# A nanobody against a phage RNA 2'-phosphotransferase

The target is an RNA 2'-phosphotransferase from unclassified Caudoviricetes: MKLYHATDFDNLGKILAEGLKPSAGVIYLAESYEKALAFLSLRNVDTIVVLELEVDIEKCTESFDHNEKMFCSLFHFDTCRAWTYDKTIEVDDIDFSKARKYDRK

The starting nanobody, numbered sequentially along its chain: QVQLQESGGGLVEAGGSLRLSCLGSGLTEDFDFIGWFRQAPGKEREFVASIIFGRGSTNYADSVKGRFTISRDNAKNTVYLQMSSLKPEDTAVYYCAGFSGGRAVVWGQGTQVTVSS

The two are predicted to dock like this:
Amino acid sequence: MKLYHATDFDNLGKILAEGLKPSAGVIYLAESYEKALAFLSLRNVDTIVVLELEVDIEKCTESFDHNEKMFCSLFHFDTCRAWTYDKTIEVDDIDFSKARKYDRK
Amino acid sequence: QVQLQESGGGLVEAGGSLRLSCLGSGLTEDFDFIGWFRQAPGKEREFVASIIFGRGSTNYADSVKGRFTISRDNAKNTVYLQMSSLKPEDTAVYYCAGFSGGRAVVWGQGTQVTVSS
């Protein structure tokens, strides 16, 4: 299943070499580029990259840690679901050709 | 097609210096990011340094911080990695790679750096 992760563009070099590693025990995953970007938009990050990941959804846990109603209202989404994954997503499971850069400055 | 080519590798004594070059047509126009990576035999590829075009932001792995400097020369379409205070553990094949959204990552062929003790 394809899921999405937004992170600081400064992290891309390490991700290209080592894959995407959990931070504080988990990796947060979103339904689309726009929803991943929305989750990170509340942080002070100047340049964002959103990665497209191939993951086994059965090995993920749905997260309810965010305020879904707030995100749907602010960004005009119908849904804003999230999942966690507690292991490294290896380089071969990341399609860097579909990664998108978003520049806030 | 855009291609990247590394040069400047070689044999150097510990404590020495080398400058690697990554040459490619239209580097600043074709890429958002150029990075240096290295791979020693039997080990996984490791991030070394990167430069983000536009902002000019640079990033370094902790293992090379203070010893290596990444820079660019847009007139020559070249990104450099200046390596100083070299250690035997810096021995690896060094690759440059370019990222631009919507395209596959472009990797160079690699250049060997060997640091003797």

All structures and effects on binding here are computational predictions, not measurements.

## CDR2 and the target's D10

The binder's I52 packs against the target's F9 and D10. How is I52->F predicted to fare against the starting design, our first baseline? It fares worse. No reliable bound arrangement emerges, perhaps because the ring needs more room than this spot offers.

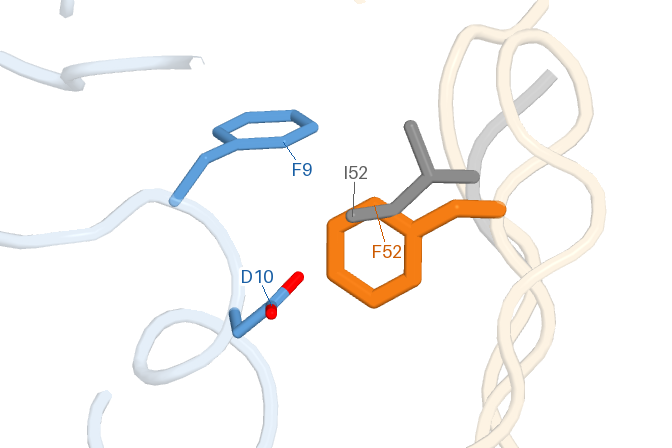
I52->F beside the target's F9 and D10, with the old side chain gray, the new one orange and target residues blue. Only one of the repeated predictions is pictured each time, with dashes for its possible hydrogen bonds; the description keeps to bonds found in a majority of the models.

The binder's R55 forms salt bridges with the target's D10 and D46 and a hydrogen bond with T47. How does R55->S look for binding? Promising: predicted binding improves, and this becomes the baseline. Serine makes no lasting target contact, so the contacts do not explain the gain. Exposed salt bridges may simply repay little of the cost of immobilizing an arginine.

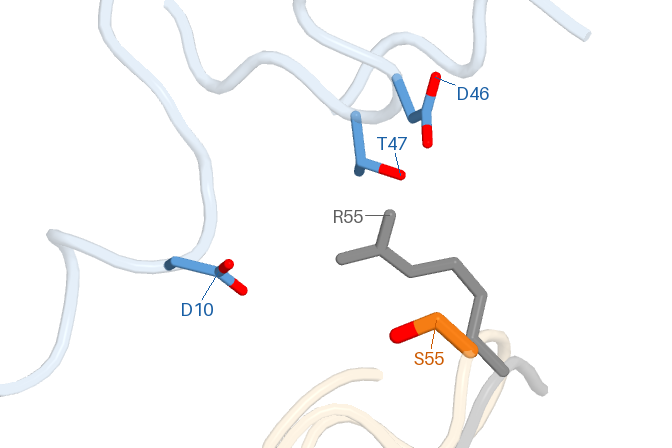
R55->S with the target's D10, D46 and T47.

The binder's S57 now hydrogen-bonds to the target's D10. Is S57->N predicted to improve on the baseline? No, it is roughly equal, so serine stays. Asparagine only grazes D10, which suggests that the bond is dispensable.

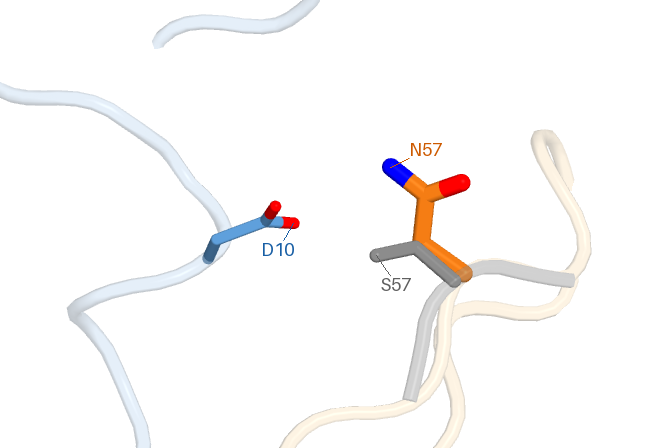
S57->N next to the target's D10.

## CDR1 and CDR3 against the target's helices

In CDR1, the binder's F33 rests on the target's F9, L12, G13 and L16. Is F33->Y likely to make the binder stickier? No, it is predicted to be less sticky. Tyrosine hydrogen-bonds to the target's G13 backbone but loses L16. Around the target's D10, the binder's N59 gains a backbone hydrogen bond while its S57 loses its bond. A hydroxyl probably sits poorly on this greasy patch.

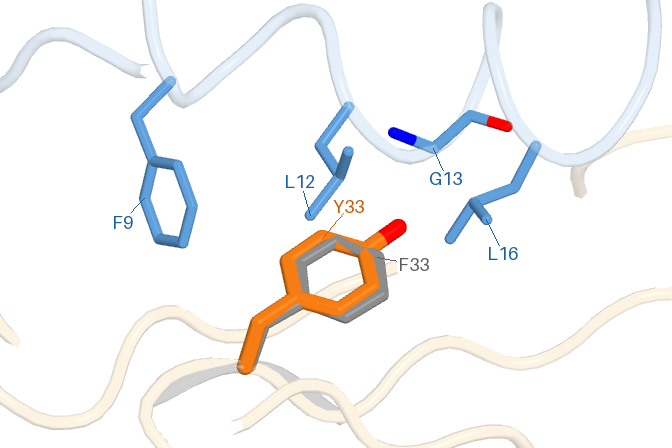
F33->Y among the target's F9, L12, G13 and L16.

In CDR3, the binder's R103 brushes the target's F96 and S97, and its A104 brushes S97. How does R103->H/A104->L compare with the baseline? It is predicted to fare far worse. The complex has no dependable pose. The loop may be crowded or reshaped, but neither change can be blamed individually.

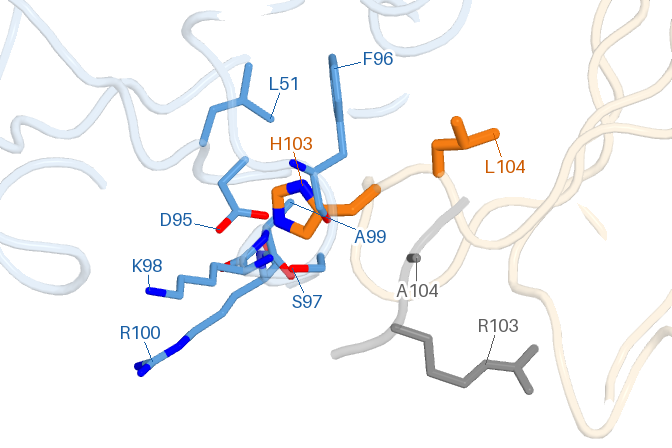
R103->H/A104->L laid onto the baseline's pose, near the target's F96, S97 and A99.

Back at the binder's F33, which covers the target's F9, L12, G13 and L16, how does F33->I look? Very poor: predicted binding deteriorates sharply. No convincing placement is found. Isoleucine keeps the hydrophobic character, so its shape, branched close to the backbone, may be the problem.

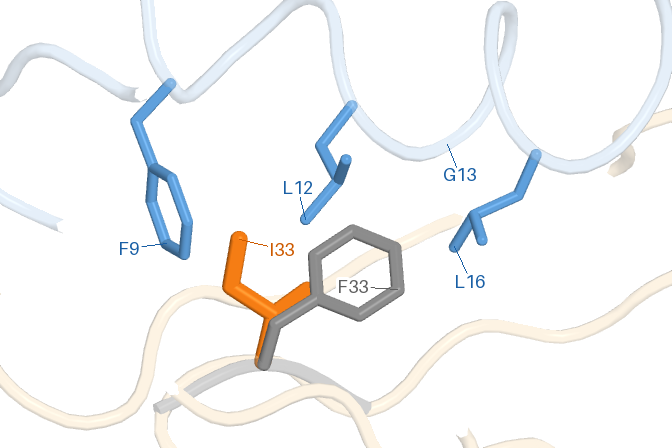
F33->I laid onto the baseline's pose, with the target's F9, L12, G13 and L16.

The binder's G101, in CDR3, makes only glancing contact with the target's A99. Would G101->K be an improvement? No, it is predicted to be a large step backward. The binder's position becomes uncertain. A long, positive side chain plausibly sits badly near the target's R100 and K101.

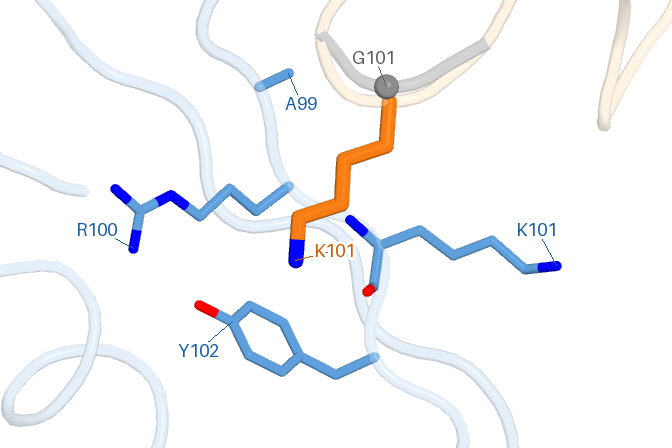
G101->K laid onto the baseline's pose, by the target's A99, R100, K101 and Y102.

The binder's V105 packs against the target's F96. Is V105->M likely to make the binder stickier? No, the prediction is far less sticky. With no trustworthy pose to inspect, we can only infer that compact valine fits where a longer, flexible chain does not.

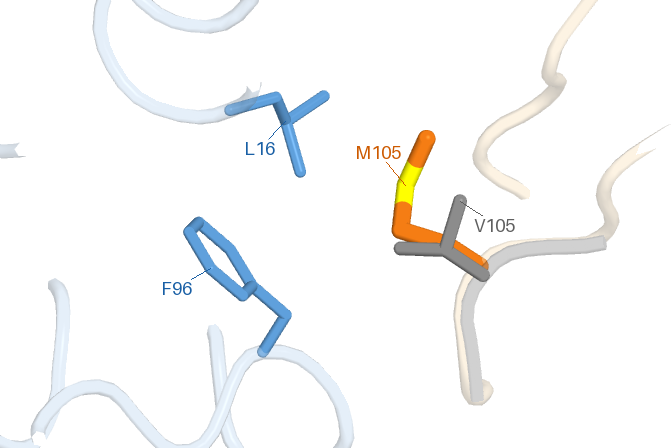
V105->M near the target's L16 and F96.

## The hydrophobic patch around the target's F9

The binder's E29, in CDR1, has no stable target contact, while its F99, in CDR3, packs against the target's F9, L12 and A99. How is E29->S/F99->W predicted to fare? It fares better, and both changes enter the baseline.

S29 also makes no stable contact. W99 keeps the old partners, reaches the target's K101 and hydrogen-bonds to its F96 backbone. The binder's V105 gains the target's L16, while its S57 loses the bond to D10. Tryptophan's broad ring and NH donor offer a plausible explanation, though this trial cannot separate the two changes.

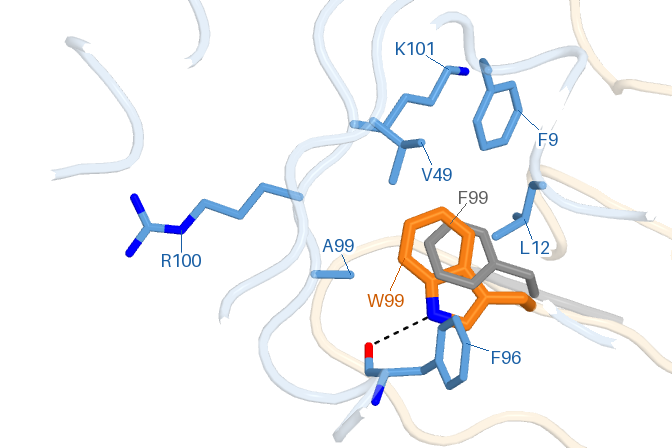
F99->W among the target's F9, L12, F96, A99 and K101.

The binder's F33 still lies on the target's F9, L12, G13 and L16. How does F33->L look? Unremarkable: predicted binding is about unchanged, and phenylalanine stays.

Leucine retains only the target's G13. Also lost are hydrogen bonds from the binder's R45 and G102 to the target's L16 and A99 backbones, and the binder's V105 packing on L16. The contacts do not explain the tie. Leucine may fit better than isoleucine because it branches farther out, though the two were tried on different baselines.

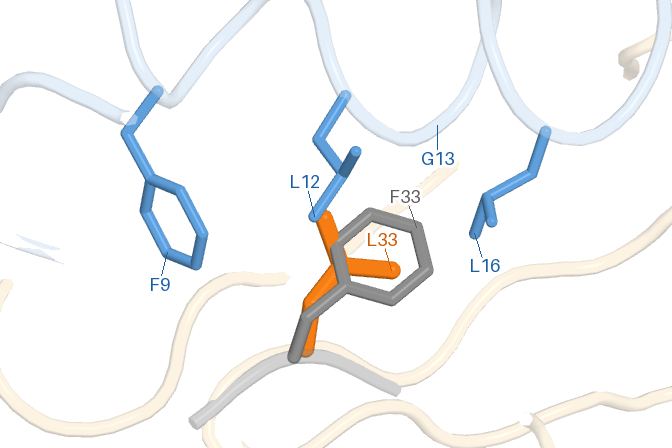
F33->L facing the target's F9, L12, G13 and L16.

In CDR2, the binder's N59 packs and hydrogen-bonds with the target's D10. Its W99 contacts the target's F9, L12, A99, K101 and F96 backbone. Is N59->R/W99->R predicted to be an improvement? No, it is a major step backward. No credible complex forms in the prediction. Burying a charge in the hydrophobic patch could be costly, but the change at binder position 59 may also contribute.

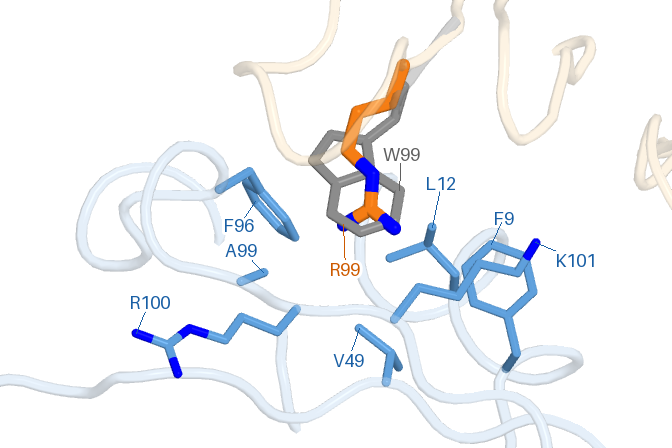
W99->R laid onto the baseline's pose, with the target's F9, L12, F96 and A99.

## The loops flanking the patch

The binder's G101 still only skims the target's A99. Is G101->F likely to make the binder stickier? No, it is expected to be less sticky.

The ring packs on the target's F9, V49, A99, R100 and K101, the binder's S57 regains its bond to D10, and W99 packs on F96. However, the binder's D32 loses its packing and salt bridge with the target's K101, and R45 loses its bond to the L16 backbone. The added bulk seems to displace contacts worth more than those it brings.

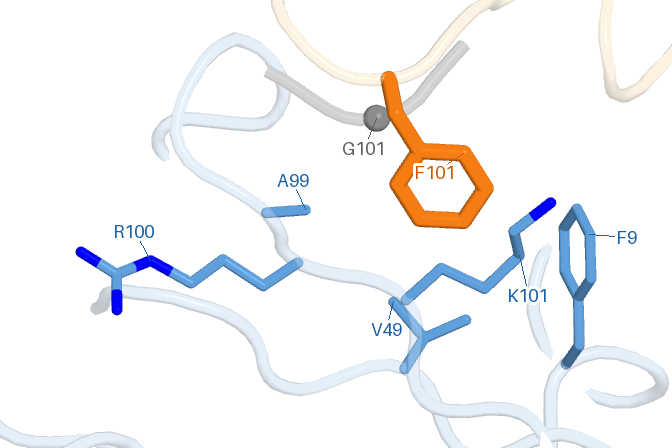
G101->F with the target's F9, V49, A99, R100 and K101.

In CDR2, the binder's I52 packs on the target's F9 and D10, while its S57 now just grazes D10. How is I52->L/S57->F predicted to fare? It fares worse. L52 keeps F9 but loses D10, and F57 makes only slight contact with D10. The ring may be left exposed for little return, although either change could be responsible.

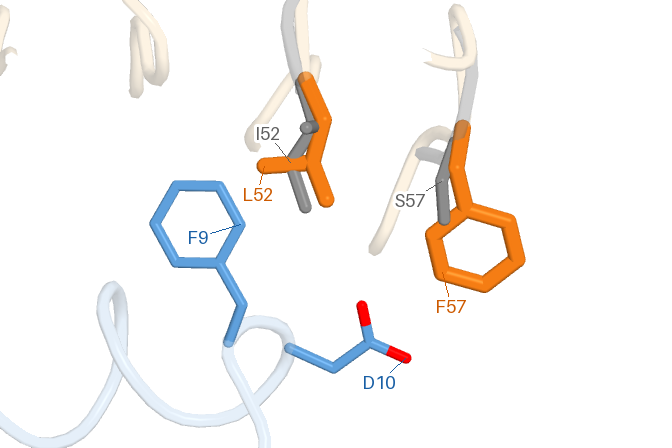
I52->L/S57->F beside the target's F9 and D10.

Given the light contact between the binder's G101 and the target's A99, how does G101->W look? Poor: predicted binding deteriorates. Tryptophan merely brushes the target's A99 and K101. The binder's S57 bonds to D10 and W99 packs on F96, but its G102 loses the backbone hydrogen bond with the target's A99. A large residue here probably pulls the loop out of register.

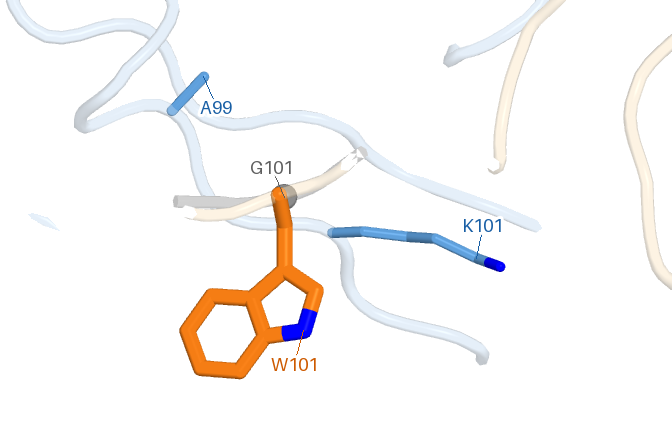
G101->W near the target's A99 and K101.

The binder's W99 spans the target's F9, L12, A99 and K101 and bonds to the F96 backbone, while its R103 lightly touches F96 and S97. Would W99->V/R103->Q improve on the baseline? No, it is predicted to be much worse. The binding mode is left unresolved. Valine would probably leave a cavity and cannot supply the ring's hydrogen bond, but glutamine's share is unknown.

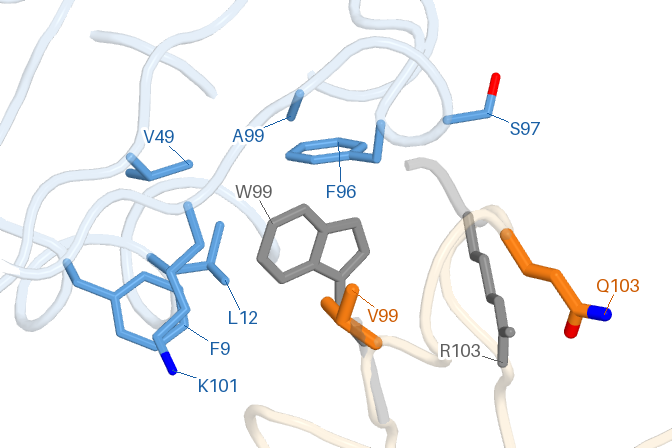
W99->V/R103->Q laid onto the baseline's pose, with the target's F9, L12, F96, S97 and A99.

The binder's G101 has only its faint contact with the target's A99. Is G101->S likely to make the binder stickier? Yes, it is predicted to be stickier, and it becomes the baseline. Serine packs against the target's K101 and hydrogen-bonds to its backbone. Unlike lysine or the aromatic rings, it seems small enough to add a bond without disturbing its neighbors.

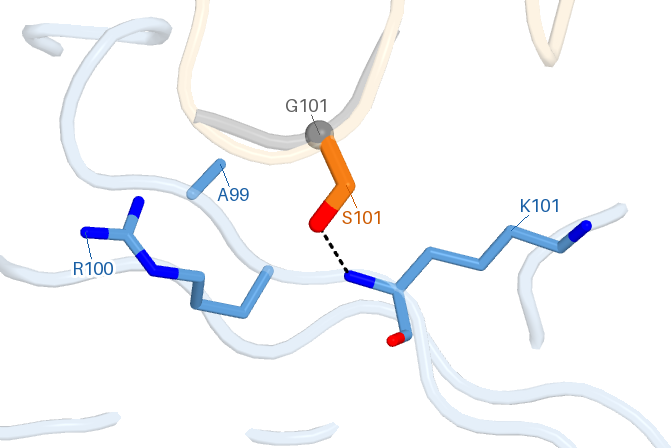
G101->S beside the target's A99, R100 and K101.

## The assembled interface

The best design carries E29->S/R55->S/F99->W/G101->S. It has a confidently modelled interface and is predicted to bind far better than the start.

Its sequence is: QVQLQESGGGLVEAGGSLRLSCLGSGLTSDFDFIGWFRQAPGKEREFVASIIFGSGSTNYADSVKGRFTISRDNAKNTVYLQMSSLKPEDTAVYYCAGWSSGRAVVWGQGTQVTVSS

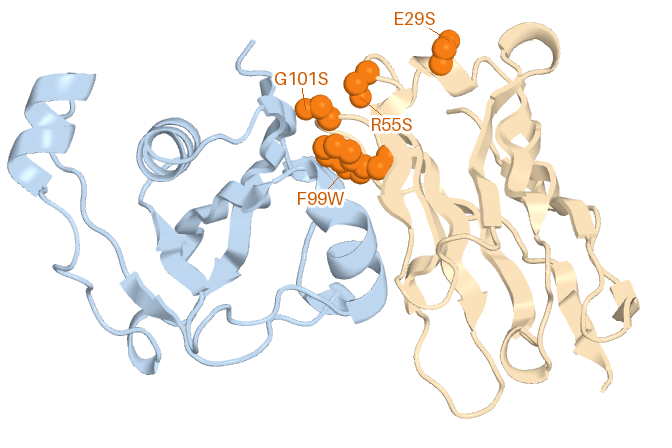
The final complex, with the target pale blue, the binder pale orange and the changed side chains as orange spheres.

The predictions favor hydrophobic cover for the target's F9, L12, G13, L16 and F96. The binder supplies it with a large aromatic at 99, phenylalanine at 33 (leucine is tolerated), isoleucine at 52 and compact valine at 105. Its framework F37 and F47, never varied, cover the helix around the target's G13.

Around that core, the favored design has a small hydrogen-bonding residue at binder position 101 and a short one at 55. It retains the binder's D32 salt bridge to the target's K101, N59 against D10, and G102 bonded to the A99 backbone.

The predictions argue against bulk or positive charge at binder position 101, tyrosine or isoleucine at 33, phenylalanine at 52 and methionine at 105. Paired changes also counsel caution about replacing the binder's W99 or R103.